The target is a GAF domain-containing protein from Burkholderiales.

Target sequence: MPPSHEFMSELRAAADVLAGPEGLTRYRQLVAEALYRRFQCSMASLWLLREAPAGRFLECVAAFSENPELNAAGTELHEKDFQVYFDTLIRTKVYNSPDAQEDPHLAGLKDSYLLPQGVRALLDVAFQINGQPLGVLCIEQRETPRIWSKVDEVDLRNAASVIGISIARHRNDEQQTSVA
Starting design, an antibody Fv: VH: QVQLVQSGGEVKKPGASVKVSCKASGYTFDSFYLSWVRQAPGQGLEWMGWILYGSGDTNYEQKFQGRVTMTTDTSTGTAYMELRSLTSDDTAVYYCAREKKFLGTSLNGRIMEVWGQGTTVTVSS VL: DIQLTQSPDSLAVSLGERATINCKSSQSLLDKYGKRNLLAWYQQKPGQPPKLLIYWASTRASGVPDRFSGSGSGTDFTLTISSLQAEDVAVYYCQQYLQLPRTFGGGTKVDIK

Here is the predicted structure of the unmutated complex.
């Protein structure tokens, strides 16, 4: 398990790809891989908050999974199916579930996601870009419950901040070079 | 809204190889399962395999194992399917299709929702 | 491998009449939790790629008209077009997504009588 400073250094270095073609796509995948290594989890993933006429949903846009058959890429999780989780995450920015399949706030996802994916624990944090809440960073443990430490929560929240700052700084630097 | 745009049609001789490209457009998706499906003239649909865009993990249908290679280039947003040692039986339209998982499905419960326009490959002497 | 057998191979139906297409699977398509049948229906018009119509055997994909409905469970499935329109002339395929490899039915060509 990499130390926190090594993890944060890896995330900052990953931001270098943002300047290149398809940079955001490459960056999201590098972030998922760094999370996977830091937390030694079963899967790490990045989800974007989307809106549709039927309501809001989270869409998995990047993930790294120990089992490629269980990668969550392209999965949609609709807010109406797990309202309490959404409320908690929006208000506190963190959702910590050491035994997700026994978590009453996640009951709406048990049959549809937790059981098929084998998820036993999860730690999620909200992230934003330019002050807009845009998504969730998620780490999941399969097969067994797992207690997430305070350091785990802090590192995941810091990752969310670094991602937002890196993208915002990149866009600000480009805007400063624009002259009419 | 995601669109998949494939490379143009090709005419090949027996024994040659073909490499078909598939590029996602619209808003960016970092990682998703992408299947390749082919359809011989006047025939049904045949699944060839999938690639996980981003990580590069693959799963090939047994019939194509050893003849097919699927790859991705995340710097251009493009996936590729290469089929080697072509015969006239490989004449078909080749499709890429993005898979999506709807809630309440099993481990393999991904469905092909968005399809490319197709690439015609003709193998003739 | 799961085999899917469609019937009939072709079907001619008058405008406004009902079209019925059957798909039989060599084994049950219920997921391991017994909740969903992992069968999809696709429409393919001439010169076009397949278009998803139905998933979970009976759920219409977004933007699909009400006249398309899917039913059935286990090994026996049906696609019904309640009032055939001119734009419904196509080949229709069932497809299982319970396991790899993904497999398709042989297709049913629907024409106007």
């Amino acid at each position: 398990m990499p130390p926190s400073h090594e993890f944060m250094s890896e995330l900052r270095a990953a931001a270098d790809v943002l300047a290149g073609p398809e940079g955001l796509t490459r960056y999201r995948q590098l972030v998922a891989e760094a999370l996977y290594r830091r937390f030694q989890c079963s899967m790490a993933s990045l989800w974007l908050l989307r809106e549709a006429p039927a309501g809001r949903f989270l869409e998995c846009v990047a993930a790294f999974s120990e089992n490629p058959e269980l990668n969550a890429a392209g999965t949609e999780l609709h807010e109406k199916d797990f309202q309490v989780y959404f409320d908690t995450l929006i208000r506190t920015k963190v959702y910590n579930s050491p035994d997700a399949q026994e978590d009453p706030h996640l009951a709406g996802l048990k049959d549809s996601y937790l059981l098929p994916q084998g998820v036993r624990a999860l730690l999620d944090v909200a992230f934003q870009i330019n002050g807009q809440p845009l998504g969730v960073l998620c780490i999941e443990q399969r097969e067994t419950p797992r207690i997430w430490s305070k350091v785990d929560e802090v590192d995941l929240r810091n990752a969310a901040s670094v991602i937002g700052i890196s993208i915002a700084r990149h866009r600000n630097d480009e805007q400063q070079t624009s002259v009419a | 809204q995601v669109q998949l745009v494939q490379s143009g049609g090709e005419v090949k001789k027996p024994g040659a190889s073909v490499k078909v490209s598939c590029k996602a457009s619209g808003y960016t998706f970092d990682s998703f399962y992408l299947s390749w499906v082919r359809q011989a003239p006047g025939q049904g649909l045949e699944w060839m395999g999938w690639i996980l865009y981003g990580s590069g993990d693959t799963n090939y249908e047994q019939k194509f194992q050893g003849r097919v290679t699927m790859t991705t280039d995340t710097s251009t947003g493009t996936a590729y399917m290469e089929l080697r040692s072509l015969t006239s039986d490989d004449t078909a339209v080749y499709y890429c299709a993005r898979e999506k998982k709807f809630l309440g499905t099993s481990l393999n419960g991904r469905i092909m929702e968005v399809w490319g326009q197709g690439t015609t490959v003709t193998v003739s002497s | 491998d799961i085999q899917l057998t469609q019937s009939p191979d072709s079907l001619a139906v008058s405008l406004g009449e009902r079209a019925t297409i059957n798909c039989k699977s060599s084994q049950s398509l219920l997921d391991k939790y017994g909740k969903r049948n992992l069968l999809a229906w696709y429409q393919q018009k001439p010169g076009q790629p397949p278009k998803l119509l139905i998933y979970w055997a009976s759920t219409r994909a977004s933007g699909v008209p009400d006249r398309f409905s899917g039913s059935g469970s286990g090994t026996d499935f049906t696609l019904t077009i309640s009032s055939l329109q001119a734009e419904d002339v196509a080949v229709y395929y069932c497809q299982q997504y319970l396991q790899l490899p993904r497999t398709f039915g042989g297709g049913t060509k629907v024409d106007i009588k």

No protein here was made or assayed; the structures and the binding effects are all computed predictions. Residues are numbered straight along each chain.

## Round 1: K101P in VH

Problem: The working design is, for now, the starting design. Lys101 sits in CDR-H3, where it only grazes the target's Gly74, Thr75 and Gln117. Would the K101P variant bind the target less well than the working design?

Solution: Yes, far less well, by prediction. The model finds no reliable placement for Pro101, so its contacts can't be read. Proline is rigid, which may not suit this loop. The working design keeps Lys101.

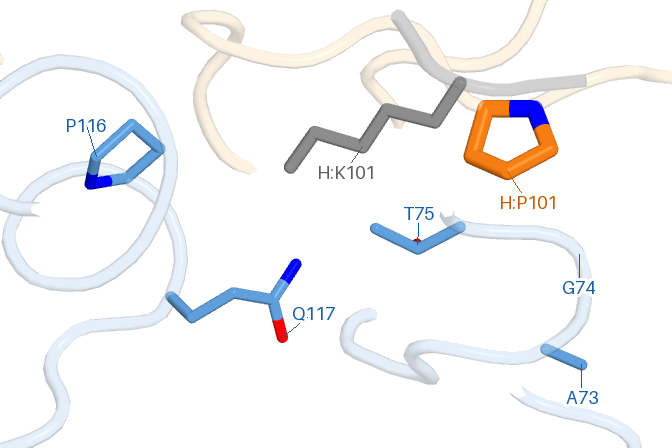
Close-up of K101P in VH, with the old side chain in gray, the new one in orange and target residues, including Gly74, Thr75 and Gln117, in blue. Only one of the repeated predictions is pictured each time, with dashes for its possible hydrogen bonds; the description keeps to bonds found in a majority of the models.

## Round 2: K101G in VH

Problem: The same lysine, with the same glancing contacts, now becomes glycine. For binding to the target, is the K101G variant an upgrade or a downgrade?

Solution: An upgrade, and a large one, by prediction. Gly101 itself holds no steady contact with the target. Elsewhere, VH Tyr33 gains a hydrogen bond to the backbone of the target's Glu69, and VH Leu107 trades Pro116 for Asn71 and Ala72. Glycine's flexibility may let the loop settle better, which would also fit proline's poor showing. K101G joins the working design.

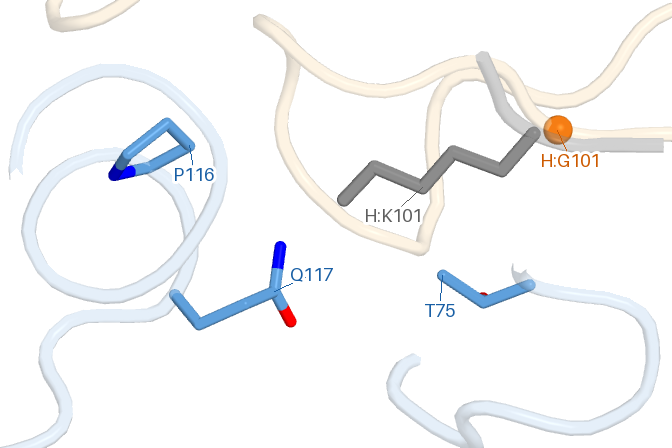
Close-up of K101G in VH, with the target's Thr75, Pro116 and Gln117.

## Round 3: S31A in VH

Problem: Ser31, in CDR-H1, forms a backbone-to-backbone hydrogen bond with the target's Val61. The edit removes only the side chain's hydroxyl. Verdict on S31A?

Solution: Detrimental, with a large predicted loss. The model has no trustworthy position for Ala31. The contacts don't explain the drop, since alanine has the same backbone groups and could in principle make the same bond. Ser31 stays.

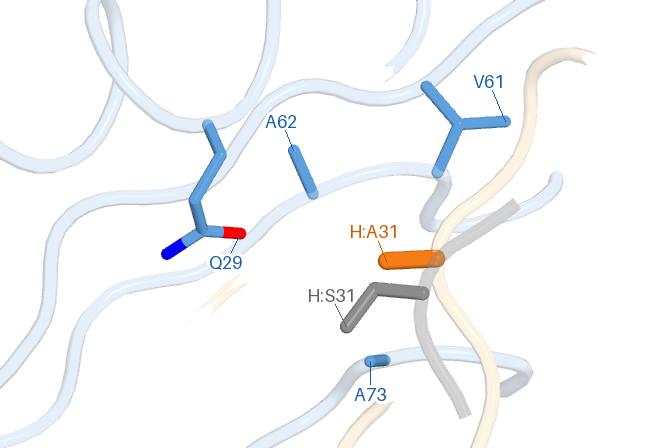
Close-up of S31A in VH, with the target's Gln29, Val61, Ala62 and Ala73.

## Round 4: D30T in VH

Problem: Asp30, in CDR-H1, forms salt bridges with the target's Arg28 and Arg50, though it also lies near the like-charged Glu59. Threonine carries no charge. Is D30T a gain-of-affinity substitution?

Solution: No, it is predicted to reduce affinity, and by a lot. Thr30 rests against the target's Val61, but both salt bridges are gone. The whole pose shifts: VH Leu103 picks up Thr75 and Tyr113, while VH Tyr33 loses its bond to Glu69's backbone and VH Asn108 loses its contact with Glu69. The missing negative charge opposite two arginines is the likely reason. Asp30 stays.

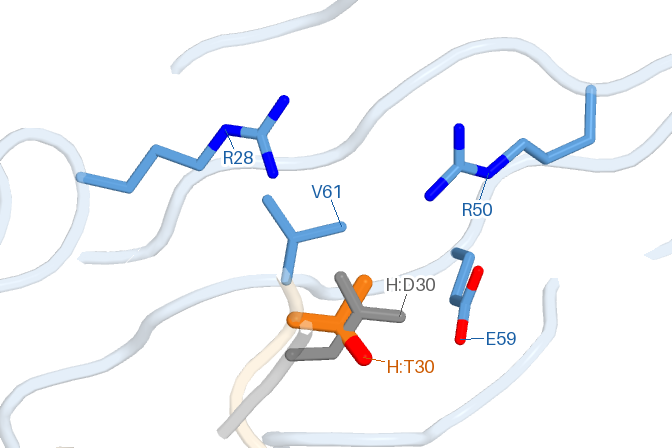
Close-up of D30T in VH, with the target's Arg28, Arg50, Glu59 and Val61.

## Round 5: L103I in VH with Y33D in VL

Problem: Two edits arrive together. VH Leu103, in CDR-H3, lies against the target's Leu77 and Ser112. VL Tyr33, in CDR-L1, lies against the target's Leu115 and Pro116. In a hypothetical where the working design acquires L103I/Y33D, which direction would binding move?

Solution: Upward, most likely; the predicted gain is plain. Ile103 now nestles among the target's Trp47, Thr75, Leu77, Phe82 and Tyr113, and its backbone bonds with that of Glu76. VL Asp33 has only slight contact, with Asp111, Ser112 and Pro116. VH Arg98 gains a salt bridge with Glu59, VH Asn59 a hydrogen bond to Glu69, and VH Tyr53 a contact with Thr25. VH Tyr33 loses its bond to Glu69's backbone, and VH Leu107 its contact with Asn71. The greasy surroundings of Ile103 may account for the gain, but no variant separates the two edits. Both are carried forward.

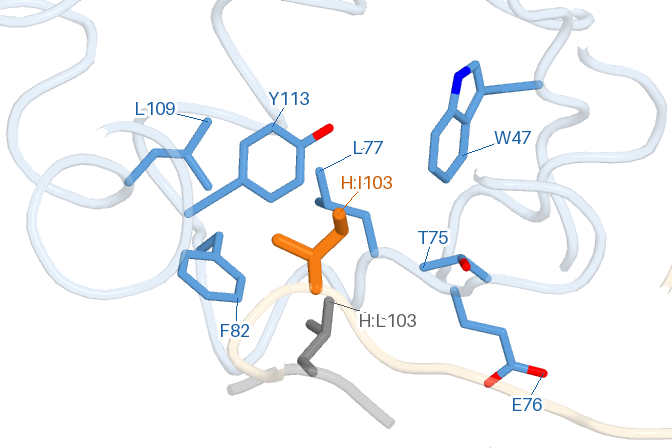
Close-up of L103I in VH, one of the round's two edits, with target residues including Trp47, Leu77, Phe82 and Tyr113.

## Round 6: F32L in VH

Problem: Phe32, in CDR-H1, brushes the target's Ala73 and Gly74. Leucine is also greasy, but smaller and not aromatic. Is the F32L variant predicted to strengthen or weaken binding to the target?

Solution: Neither; predicted binding stays about the same. Leu32 brushes Ala73 alone. VH Ser31 gains a hydrogen bond to Gln29, while VH Arg98 loses its salt bridge with Glu59. With so little contact at stake, either greasy side chain seems to serve. The working design keeps Phe32.

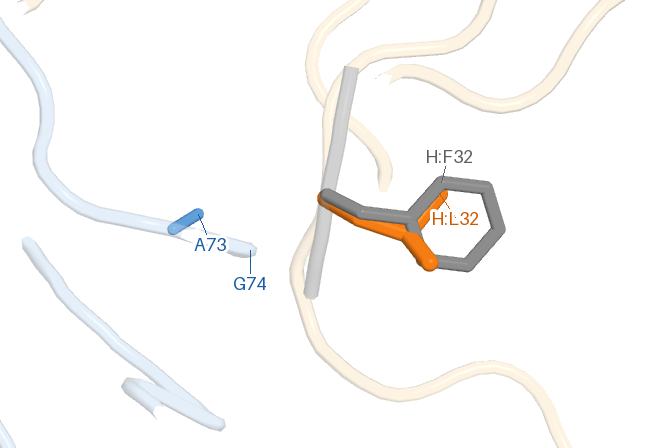
Close-up of F32L in VH, with the target's Ala73 and Gly74.

## Round 7: R110S in VH

Problem: Arg110, in CDR-H3, lightly touches the target's Glu69. Serine is short and uncharged. Would the R110S variant bind the target less well than the working design?

Solution: Yes, far less well, by prediction. The model can't place Ser110 dependably. Losing a positive charge near an acidic residue may contribute, though so light a contact hardly explains so large a drop. Arg110 stays.

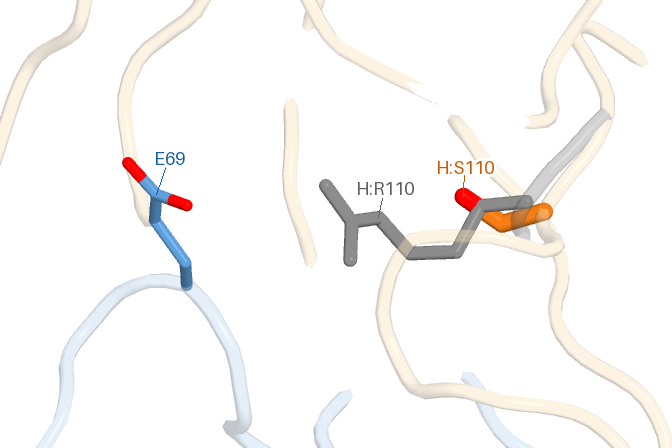
Close-up of R110S in VH, with the variant laid onto the earlier design's pose and the target's Glu69 shown.

## Round 8: L52F in VH

Problem: Leu52, in CDR-H2, presses on the target's Asn71. Phenylalanine is bulkier and aromatic. For binding to the target, is the L52F variant an upgrade or a downgrade?

Solution: A downgrade, and a large one, by prediction. Yet Phe52 keeps Asn71 and adds Ala73, and VH Phe102 gains Glu76; the only listed loss is VH Tyr53's contact with Thr25. These contacts don't explain the result, though the ring's extra bulk may be poorly accommodated. Leu52 stays.

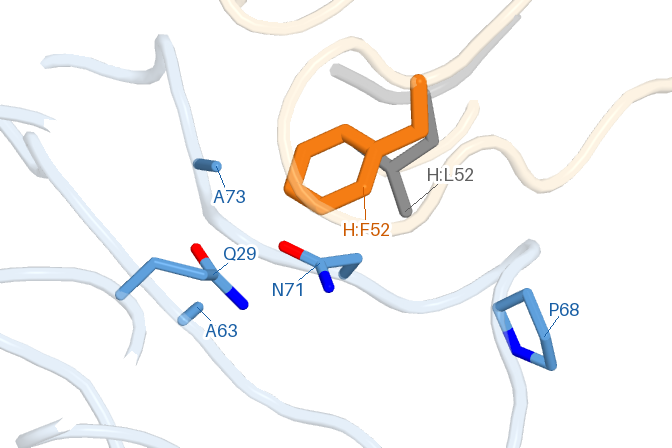
Close-up of L52F in VH, with target residues including Pro68, Asn71 and Ala73.

## Round 9: K100R/I103N in VH

Problem: Both edits fall in CDR-H3. Lys100 forms a salt bridge with the target's Glu76. Ile103 sits among Trp47, Thr75, Leu77, Phe82 and Tyr113, with a backbone bond to Glu76. Verdict on K100R/I103N?

Solution: Detrimental, with a large predicted loss. Neither new residue gets a position the model can vouch for. Arginine keeps the positive charge, whereas asparagine puts a polar group in a greasy setting, so I103N is the likelier culprit. The pair was never split, so that remains a guess. Lys100 and Ile103 stay.

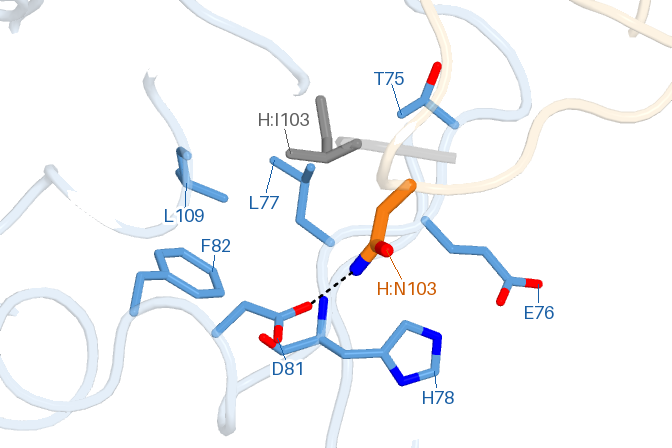
Close-up of I103N in VH, one of the round's two edits, with target residues including Thr75, Glu76, Leu77 and Phe82.

## Round 10: L107G in VH

Problem: Leu107, in CDR-H3, leans on the target's Leu70, Ala72, Tyr113 and Gln117. Glycine has no side chain to replace it. Is L107G a gain-of-affinity substitution?

Solution: No, it is predicted to reduce affinity plainly. Gly107 manages only faint contact with Glu69, Leu70 and Gln117, and VH Tyr53 loses Thr25. The missing greasy side chain probably matters most. Leu107 stays.

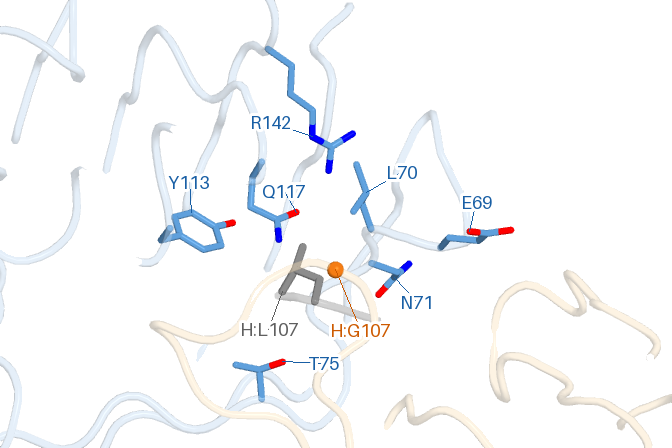
Close-up of L107G in VH, with target residues including Leu70, Tyr113 and Gln117.

## Round 11: F29G in VH

Problem: Phe29, in CDR-H1, reaches the target through its backbone, which hydrogen-bonds to Thr25. In a hypothetical where the working design acquires F29G, which direction would binding move?

Solution: Upward, most likely, by a plain margin. The backbone of Gly29 bonds to both Thr25 and Arg28. The ring made no listed contact, so little is lost with it, and glycine's flexibility may help the backbone reach both partners. F29G joins the working design.

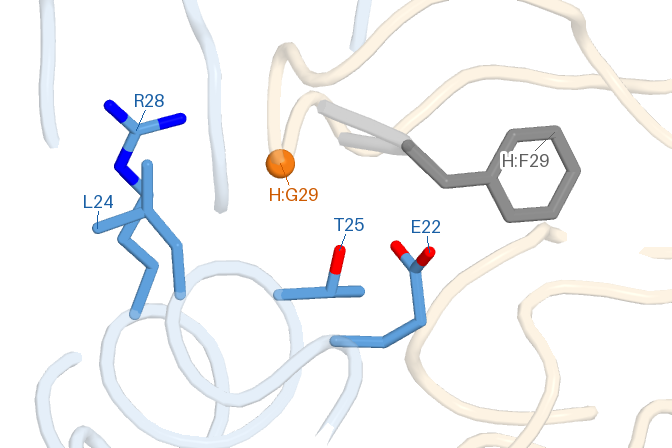
Close-up of F29G in VH, with the target's Glu22, Leu24, Thr25 and Arg28.

## Round 12: G54D in VH

Problem: Gly54, in CDR-H2, just meets the target's Thr25 and Gln29. Aspartate adds a side chain and a negative charge. Is the G54D variant predicted to strengthen or weaken binding to the target?

Solution: Predicted to weaken it, and greatly. Asp54 has no position the model trusts. The added bulk and charge, beside neighbors that offer no opposite charge, may be unwelcome. Gly54 stays.

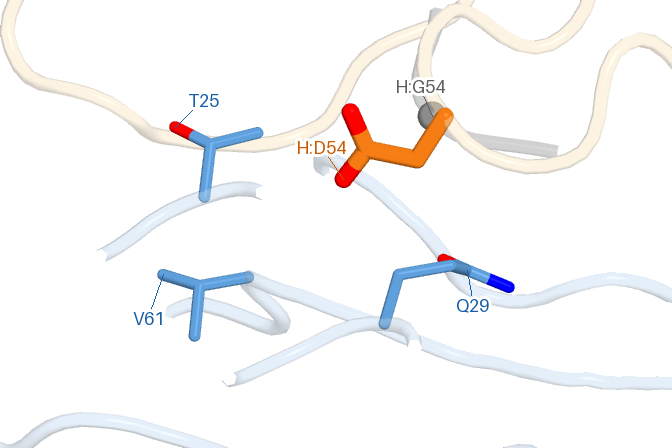
Close-up of G54D in VH, with the target's Thr25, Gln29 and Val61.

## Round 13: D57Q/I103H in VH

Problem: Asp57, in CDR-H2, rests on the target's Pro68. Ile103 still has its greasy surroundings and its backbone bond to Glu76. Would the D57Q/I103H variant bind the target less well than the working design?

Solution: Yes, plainly less well, by prediction. Gln57 still rests on Pro68, but His103 moves to His78 and Ser112. VH Gly101 loses backbone bonds with Gly74 and Glu76, and Leu107 swaps Tyr113 for Asn71. New backbone bonds from VH Gly104 to Ser112 and VH Thr105 to Gln117 don't make up for it. Losing isoleucine's greasy contacts is the likelier cause, though the edits were not separated. Asp57 and Ile103 stay.

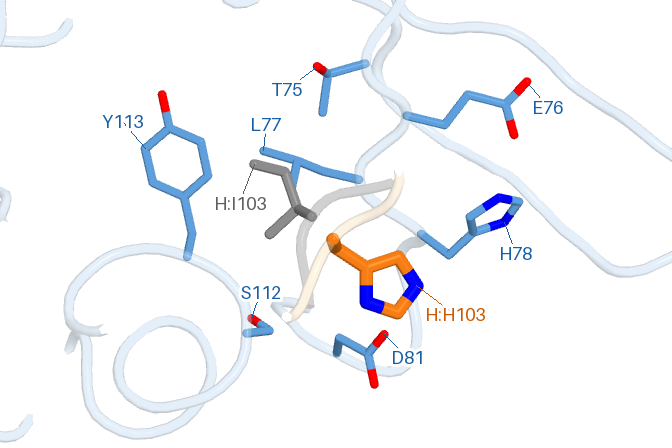
Close-up of I103H in VH, one of the round's two edits, with target residues including Glu76, Leu77, His78 and Ser112.

## Round 14: Y27S in VH

Problem: Tyr27, in CDR-H1, lies against the target's Glu174. Serine is far smaller. For binding to the target, is the Y27S variant an upgrade or a downgrade?

Solution: Neither; a sideways move, by prediction. Ser27 holds no steady contact with the target, so the tyrosine's touch on Glu174 appears to add little. Tyr27 stays.

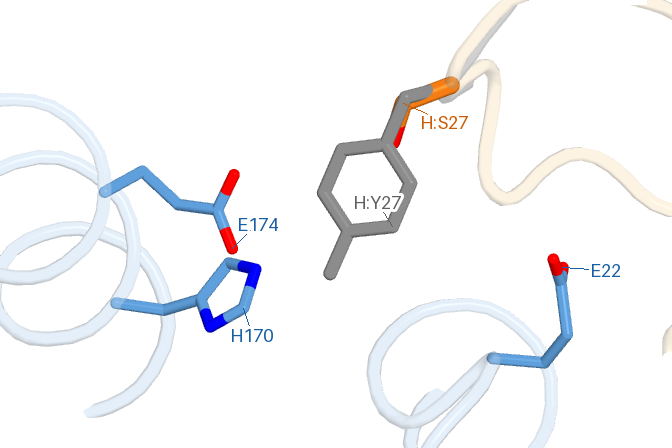
Close-up of Y27S in VH, with the target's Glu22, His170 and Glu174.

## The final design

The best design is the one reached in round 11. It carries F29G, K101G and L103I in VH and Y33D in VL, and is predicted to bind far better than the start.

Final design: VH: QVQLVQSGGEVKKPGASVKVSCKASGYTGDSFYLSWVRQAPGQGLEWMGWILYGSGDTNYEQKFQGRVTMTTDTSTGTAYMELRSLTSDDTAVYYCAREKGFIGTSLNGRIMEVWGQGTTVTVSS VL: DIQLTQSPDSLAVSLGERATINCKSSQSLLDKDGKRNLLAWYQQKPGQPPKLLIYWASTRASGVPDRFSGSGSGTDFTLTISSLQAEDVAVYYCQQYLQLPRTFGGGTKVDIK

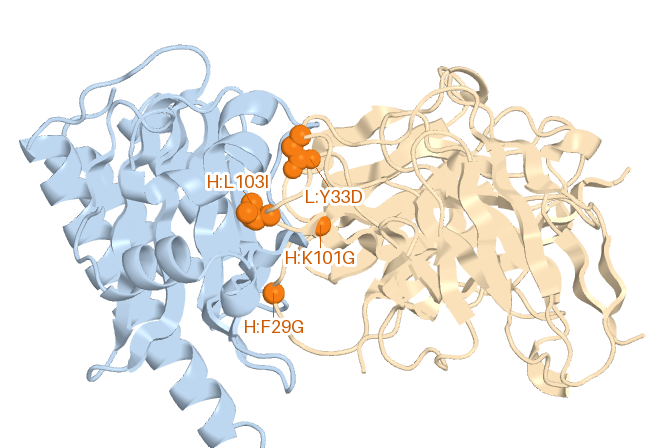
The whole final complex, with the target in pale blue, the binder in pale orange and the side chains that differ from the start as orange spheres.

## What this target wants from a binder

The predictions favor a binder that leads with VH. At position 30 they favor an acid, facing the target's Arg28 and Arg50. At 103 they favor a greasy side chain among Trp47, Leu77, Phe82 and Tyr113; asparagine and histidine both fared worse there, though each came with a second edit. At 107, leucine is favored over glycine.

Glycine is favored at 29, 54 and 101, and proline at 101 is best avoided. Ser31, Leu52 and Arg110 are best left alone, even though their contacts don't fully say why. Positions 27 and 32 look forgiving.

Some contacts in the final model were never tested alone: Lys100 with Glu76, Asn59 with Glu69, and Tyr33 and Trp50 of VH around Pro68 to Asn71. Keeping them is a sensible default, not a tested lesson. The value of Asp33 in VL also stays open, because it arrived together with Ile103.